A minibinder against a DUF59 protein, followed mutant by mutant

The target is a DUF59 domain-containing protein from Chloroflexota.

Target sequence: MSEQTNTSSPKPNRPEWEARKTHPKLAEQAEKALRTVVDPELGMDVVTLGLIRNLQIFDESANLVMILTTPFCPYGPAILEAARRKVEEALQKPTTIELGEEIWERDMMEEGAAEMLGLW

Starting minibinder, the first working design: SAAGISPLMRRYLEVVAKHFVRYMRRGEMSEEEFEDFIRRMREVGYSEEVIRELRRILEELKREAAQ

In silico complex, binder last:
Amino acid sequence: MSEQTNTSSPKPNRPEWEARKTHPKLAEQAEKALRTVVDPELGMDVVTLGLIRNLQIFDESANLVMILTTPFCPYGPAILEAARRKVEEALQKPTTIELGEEIWERDMMEEGAAEMLGLW
Amino acid sequence: SAAGISPLMRRYLEVVAKHFVRYMRRGEMSEEEFEDFIRRMREVGYSEEVIRELRRILEELKREAAQ
């Protein structure tokens, strides 16, 4: 845990998905599918927003860890199911989804996305 | 629909309740803001069964946090 970090670090706050190391081509396919899932509160896809915190791919299944831009979004369950379904279809593997408890922060977004939303 | 509460919906309600308690303890959200969220849930079409479950989870977490 960084003791001195304010948010001026040059790196984005985007975790590296395990699947990118273990199954890089499948991870790319899943990412492409996930970019079709749009958060209705902000109008951007869930990958651009940094909501996909991890993807694990196994021989017979996959697991997706996702958060929401706000827990107080009543559309949350629908977005989560859409993400799960898109990965399942793309990978042809039974896919589970876990809703994380991390609080979404703007530095989780891809470069330039926050400016498009007027957040910076 | 009153089709029951799926595992994903239950997890979502748990996460929502946990964050409400966290923010309320910090003084960053009020009971009024929670009731505003409940009104939004109704507008979207959530059943009263789901709303009651959210309230039940929230009260349980409040009691645990007070200990």
């Amino acid at each position: 845990m960084s003791e001195q970090t304010n948010t001026s670090s040059p790196k984005p706050n985007r975790p590296e998905w395990e699947a990118r190391k273990t199954h890089p081509k499948l991870a790319e396919q899943a990412e492409k599918a996930l970019r079709t899932v749009v958060d209705p509160e902000l109008g951007m896809d869930v990958v651009t927003l940094g909501l996909i915190r991890n993807l694990q791919i196994f021989d017979e299944s996959a697991n997706l860890v996702m958060i929401l831009t706000t827990p107080f979004c009543p559309y949350g369950p629908a977005i989560l199911e859409a993400a799960r379904r898109k990965v399942e279809e793309a990978l042809q593997k039974p896919t589970t989804i876990e809703l994380g408890e991390e609080i979404w922060e703007r530095d989780m977004m891809e470069e330039g996305a926050a400016e498009m939303l007027g957040l910076w | 629909s009153a089709a029951g509460i799926s595992p994903l919906m239950r997890r979502y309600l748990e996460v929502v309740a946990k964050h409400f308690v966290r923010y309320m303890r910090r003084g960053e959200m009020s009971e009024e803001e929670f009731e505003d969220f409940i009104r939004r849930m109704r507008e979207v079409g959530y059943s009263e069964e789901v709303i009651r479950e959210l309230r039940r989870i929230l009260e349980e977490l409040k009691r645990e946090a007070a200990q």

Every structure and binding outcome described here was computed by a structure prediction model; none was measured.

1. The first mutant carried K18A, F37I and M41S, and it scored far below the working design, which stayed as it was. K18, on the binder's helix 1, had formed a salt bridge with the target's E101. F37, on helix 2, had packed against the target's F72, C73 and P74, while M41, also on helix 2, only grazed P74. The model found no trustworthy placement for the mutant, so its new contacts can't be read. Alanine has no charge to offer E101, which may be part of the reason, but the three changes were not separated.

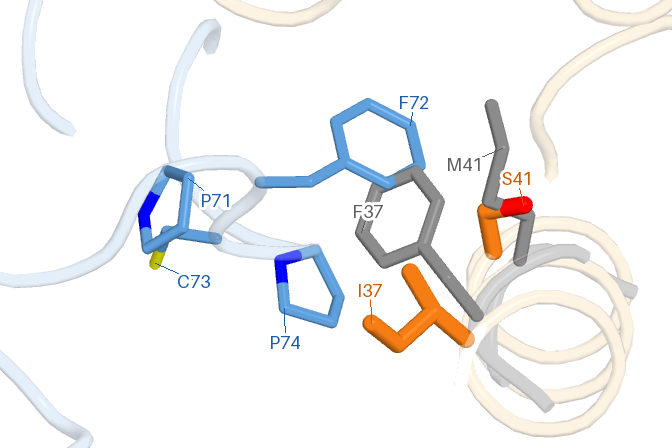
Binder changes F37I and M41S near the target's F72, C73 and P74, with the old side chains in gray, the new ones in orange and the target's residues in blue. These views use one predicted model apiece and draw its polar contacts as dashes; the text goes by what most predictions agree on, which may be fewer bonds.

2. The next mutant combined I5L with Y46H and was predicted to improve binding, so it became the working design. Position 5, in a loop, had no steady contact with the target before or after. Y46, in the loop after helix 2, had hydrogen-bonded to the backbone of the target's P74 and packed on that proline. H46 kept the hydrogen bond but packed on P77 instead. Histidine is a smaller ring that can still hydrogen-bond, which probably suited this spot.

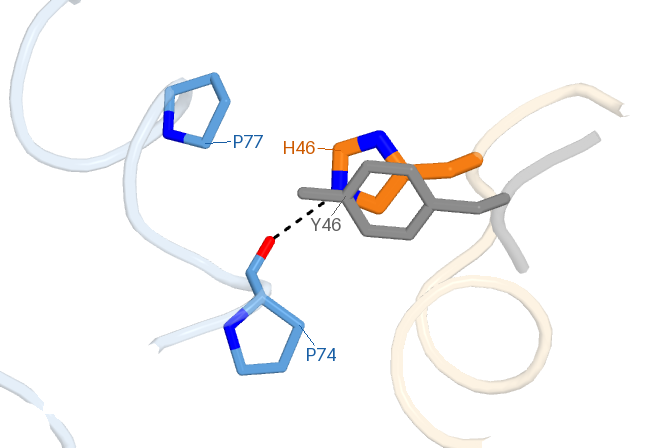
Binder change Y46H beside the target's P74 and P77.

3. L8Q and H19R, both on helix 1, came next, and this mutant underperformed the working design by a wide margin in silico; it was dropped. L8 had packed on the target's L80 and I97, whereas Q8 made only slight contacts with R84, T95, T96 and I97. H19 had packed on P71, F72, E101 and I103 and hydrogen-bonded to the backbone of E101. R19 kept F72 and bonded to the backbone of P71 and G100. Nearby, the binder's R11 lost its salt bridge with E101 and its hydrogen bond to the backbone of L99. A polar amide was probably a poor replacement for leucine beside L80 and I97, though H19R may share the blame.

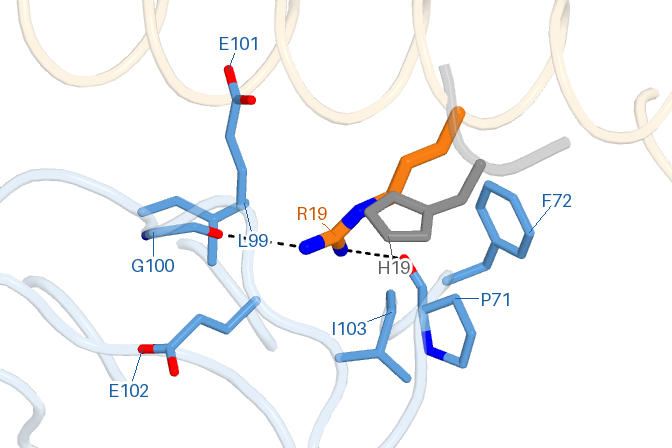
Binder change H19R near the target's P71, F72, G100 and E101.

4. A mutant with L8E, K18R and M29E scored about level with the working design, which was kept. E8 did little more than touch the target's I97, giving up leucine's packing on L80. R18 preserved the salt bridge with E101 and also packed on it. E29, in the loop between helices 1 and 2, still lay against F72, as M29 had. Arginine carries the same positive charge as lysine, which likely explains why the E101 contact survived. Whether it offset the loss at position 8 can't be told.

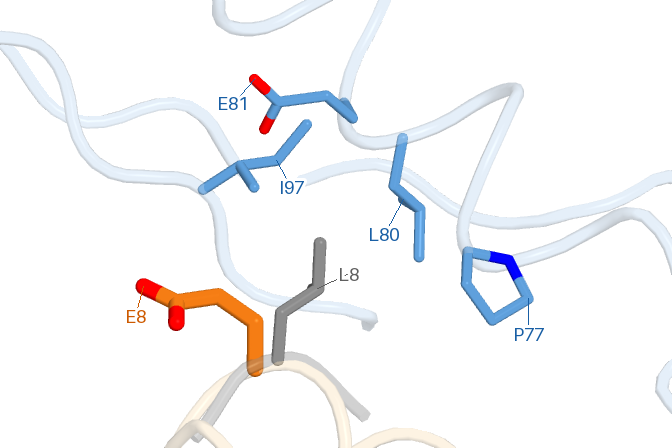
Binder change L8E near the target's L80, E81 and I97.

5. With A3S, H46Y and L54F, binding was predicted to be impaired, and the working design did not change. Neither position 3, in a loop, nor position 54, on helix 3, had a steady target contact in either version. Y46 kept the hydrogen bond to the backbone of the target's P74 and packed on both P74 and P77, so it touched more than H46 did. The contacts therefore don't explain the drop, although it agrees with the gain seen when Y46H was introduced.

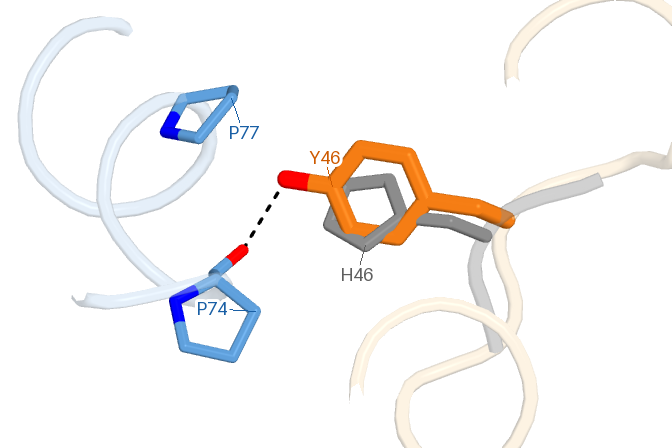
Binder change H46Y beside the target's P74 and P77.

6. L8F, Y12L and V44W were tried together, and the mutant fell far below the working design, which stayed in place. Y12, on helix 1, had packed on the target's L68, G76, P77 and L99 and hydrogen-bonded to the backbone of C73. V44, on helix 2, had packed on P74 and Y75, and L8 on L80 and I97. No reliable pose emerged for the mutant. Leucine lacks tyrosine's aromatic ring, a plausible loss at position 12, but the larger side chains at 8 and 44 could also have contributed.

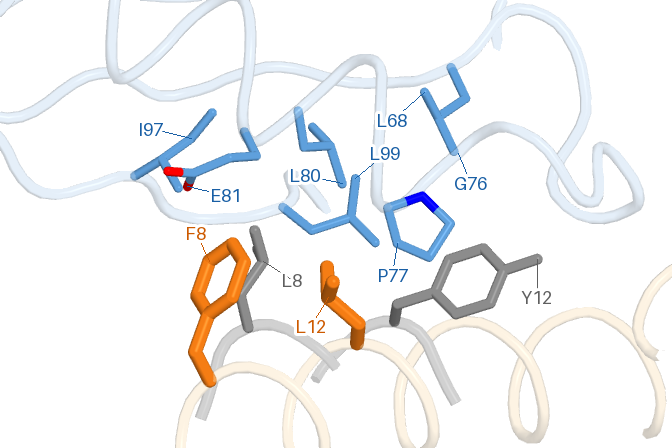
Binder changes Y12L and L8F near the target's L68, P77, L80 and I97.

7. Another helix 1 mutant held L8M, R11K and Y12D; it too scored far lower than the working design and was set aside. R11 had paired with the target's E101 and hydrogen-bonded to the backbone of L99, while L8 and Y12 had the contacts just described. Again the model gave no dependable pose. Aspartate puts a negative charge where an aromatic ring had met L68, P77 and L99, which likely hurt, though its share can't be isolated.

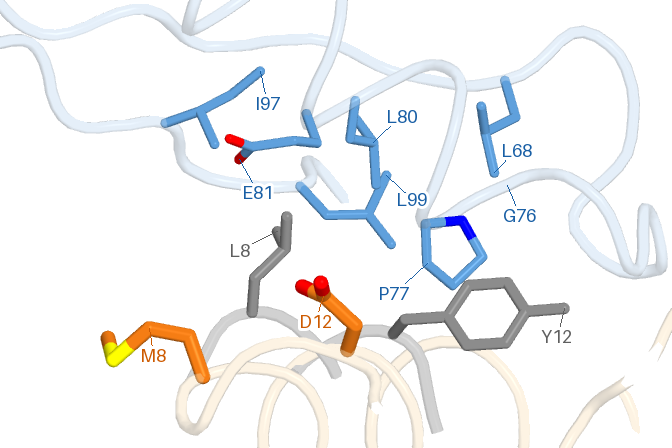
Binder changes Y12D and L8M, laid onto the earlier design's pose, near the target's L68, P77, L80 and I97.

8. P7R, V15Y and Y23E, all on helix 1, made a mutant that outperformed the working design in silico and replaced it. R7, like P7, had no steady contact. V15 had packed on the target's L99; Y15 held that contact and added P71. E23 still packed on F72, as Y23 had. The larger side chain at 15 may have helped by reaching P71, but the mutant doesn't separate it from Y23E.

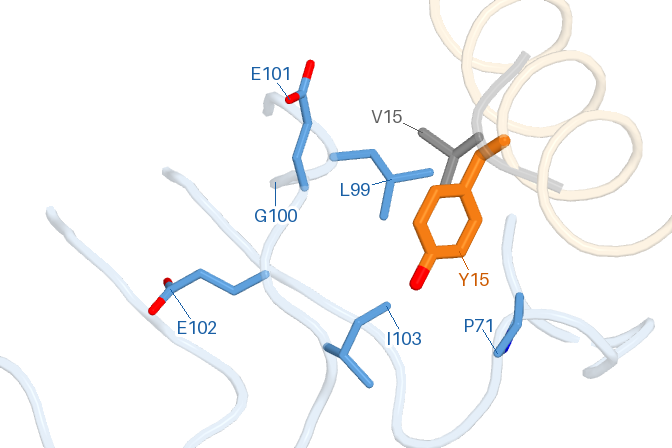
Binder change V15Y near the target's P71, L99 and G100.

9. Four changes followed, Y12W, H19N, E33D and V44I, and the mutant scored above the working design and took its place. W12 packed on the target's P74, G76 and P77, giving up Y12's contact with L68 and its hydrogen bond to the backbone of C73. N19 kept H19's packing on P71 and F72, and I44 kept V44's on P74 and Y75. Position 33, on helix 2, touched nothing steadily. Tryptophan's broad aromatic surface may suit the glycine and prolines here, though the gain belongs to the set.

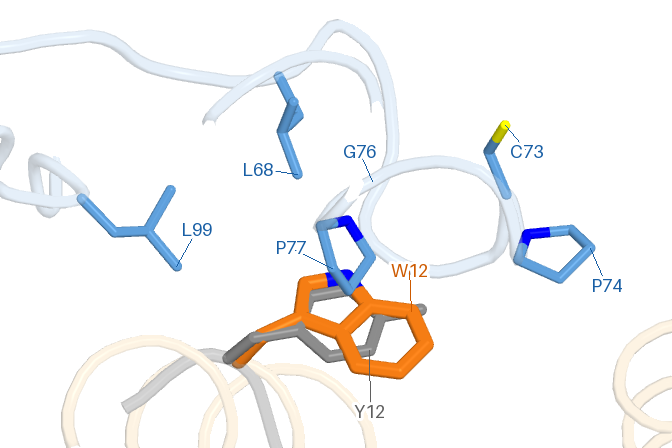
Binder change Y12W near the target's C73, P74, G76 and P77.

10. R11Y, F20M, E23D and F37L gave a mutant that scored below the working design, which was retained. Y11 kept the hydrogen bond to the backbone of the target's L99 and gained packing on E98 and L99. M20, on helix 1, still packed on F72, as F20 had. D23 barely reached F72, and L37 kept F72 but lost C73 and P74. Leucine is smaller than phenylalanine and has no ring, which may account for the thinner contact at 37.

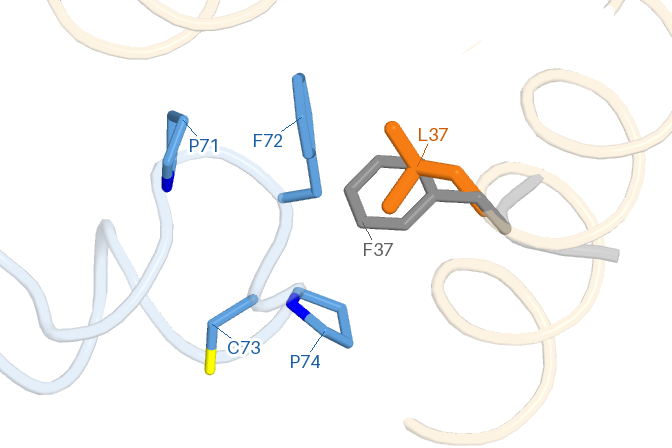
Binder change F37L near the target's F72, C73 and P74.

11. The mutant with N19S, F20D, F37E and H46A was predicted to bind far more weakly, and the working design remained. These positions had supplied packing on the target's P71, F72, C73, P74 and P77, plus H46's hydrogen bond to the backbone of P74. No pose could be trusted afterwards. Two acidic side chains replacing two phenylalanines around F72 is a likely cause, but alanine's inability to make the hydrogen bond at 46 may matter too.

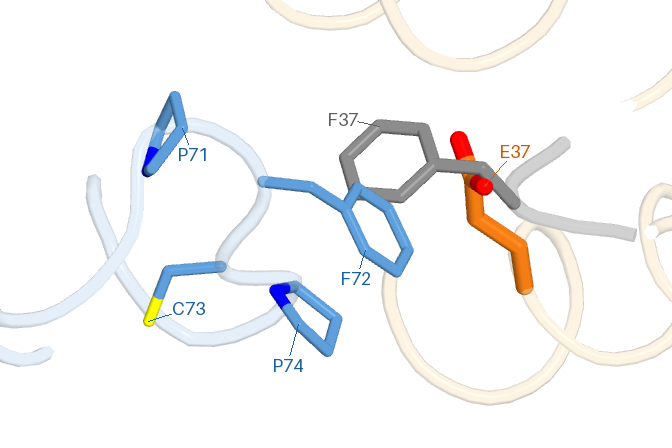
Binder change F37E near the target's F72, C73 and P74.

12. L8S, R11Q, Y15K and F37L together lowered the predicted binding, so the working design was not replaced. S8 kept the target's L80 but lost I97. Q11 bonded to the backbone of I97 and L99 and packed on L99. K15 lost P71, kept L99 and bonded to the backbone of G100. L37 only brushed F72. W12 gained a hydrogen bond to the backbone of C73, while R40, on helix 2, lost one to the backbone of F72. The new polar contacts apparently didn't repay the lost apolar packing.

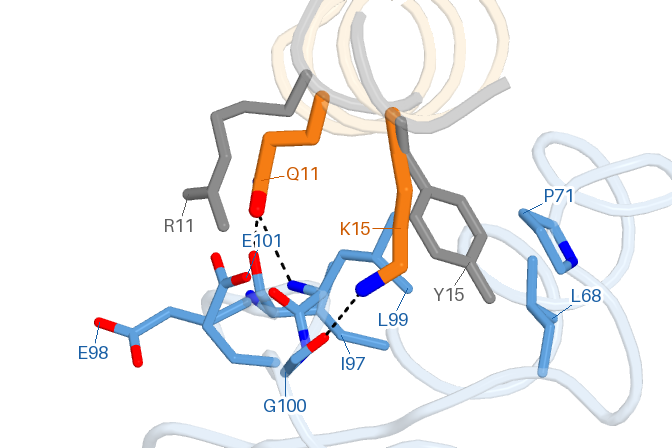
Binder changes Y15K and R11Q near the target's P71, I97, L99 and G100.

13. L8I with Y15M left the score essentially unchanged, and the working design was kept. I8 held the target's L80 and I97 and added L99; M15 packed on P71 and L99, just as Y15 had. All the side chains involved can offer apolar surface, which fits the even result.

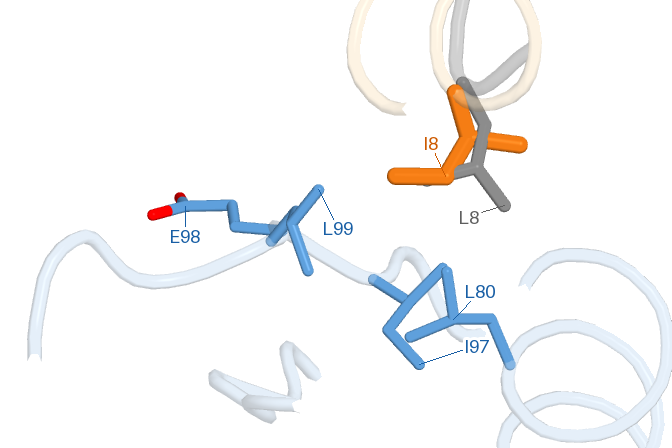
Binder change L8I near the target's L80, I97 and L99.

14. Y15W and V16M, neighbors on helix 1, produced a mutant that underperformed badly in silico, leaving the working design in place. W15 kept the target's P71 and L99 and added L68 and T70. M16, like V16, made only slight contact with P71 and F72. R40 lost its hydrogen bond to the backbone of F72. W15 touched more of the target, so the contacts don't account for so large a drop.

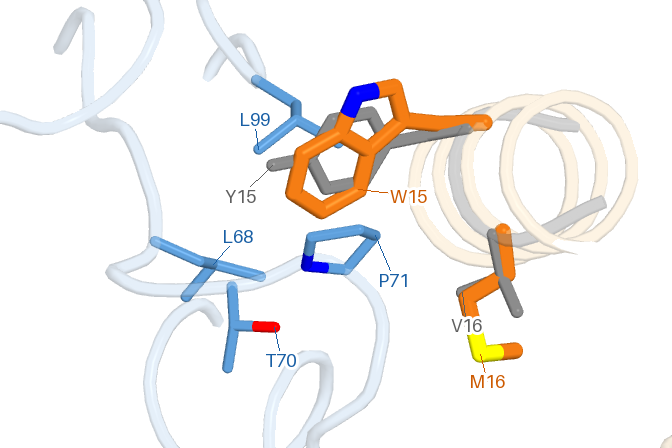
Binder changes Y15W and V16M near the target's L68, T70, P71 and L99.

15. W12E, V16L and F20R, again all on helix 1, gave a mutant that scored far below the working design, which stood. W12 had packed on the target's P74, G76 and P77, and F20 on F72; V16 had made only slight contact. The model offered no convincing pose. Replacing two aromatic side chains with charged ones probably cost apolar packing, but neither was tested alone.

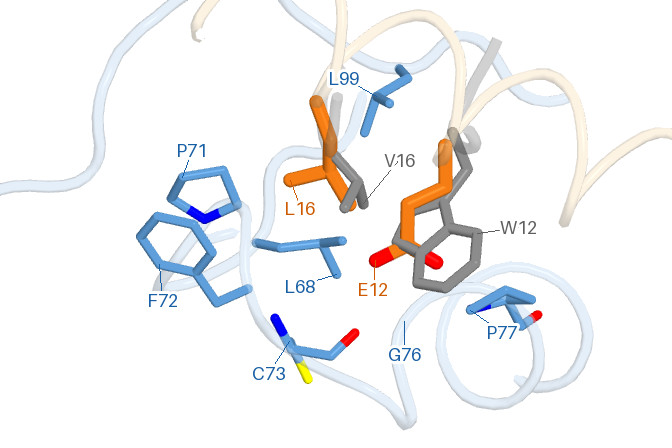
Binder changes W12E and V16L near the target's P71, F72, G76 and P77.

16. L8S, N19Q and F20L formed a mutant predicted to impair binding severely, and the working design was unchanged. S8 lost the target's L80 and only skimmed E81 and I97. Q19 still packed on P71 and F72, and L20 on F72. R11 gained a hydrogen bond to the backbone of I97, and W12 gained packing on L80. Serine is small and polar, a likely weakness beside L80 and I97, though that alone may not explain the size of the drop.

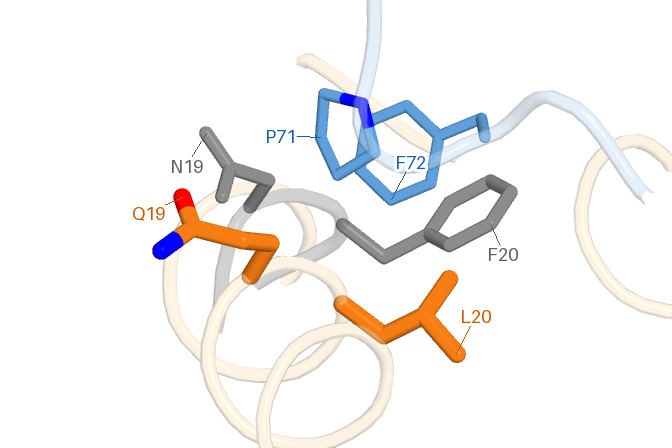
Binder changes N19Q and F20L near the target's P71 and F72.

The best design overall was the mutant from paragraph 9, predicted to bind far better than the starting minibinder.

Final sequence: SAAGLSRLMRRWLEYVAKNFVREMRRGEMSEEDFEDFIRRMREIGHSEEVIRELRRILEELKREAAQ

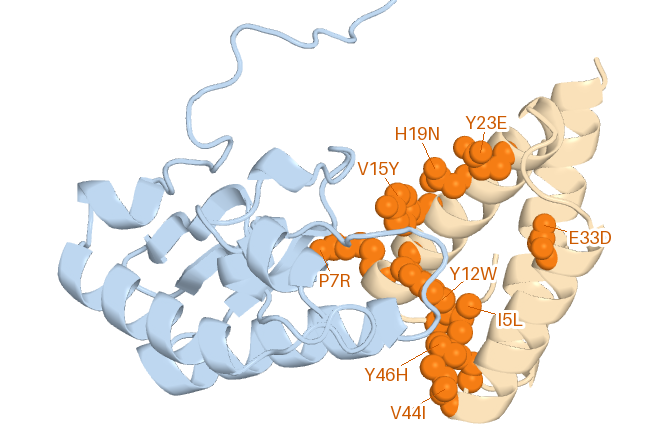
The whole final complex, with the target in pale blue, the binder in pale orange and the side chains that differ from the start as orange spheres.

What this target wants from a binder, as far as the predictions go, is apolar and aromatic surface along helix 1 and the start of helix 2, with a few well-placed polar groups. Position 12 favors a broad aromatic, tryptophan or tyrosine; leucine, aspartate and glutamate there all appeared in mutants that fell far behind. Phenylalanine is the safest choice at 20 and 37, around the target's F72, since every replacement came in a poorer mutant, always with other changes. Position 8 favors leucine or isoleucine beside L80 and I97. Glutamine and serine there went with losses, yet glutamate was tolerated in one mutant. At 15, tyrosine and methionine did equally well, while lysine and tryptophan came with losses. Position 44 accepts valine or isoleucine.

Among the polar positions, arginine is favored at 11, a lysine or arginine at 18 to face E101, asparagine or histidine at 19, and histidine at 46 to bond to the backbone of P74. Glutamate served well at 23. The predictions advise against acidic side chains at 12, 20 and 37, and against assuming that more contact means better binding, as Y15W and H46Y showed. Because most changes were tested in groups, these are preferences to test one at a time.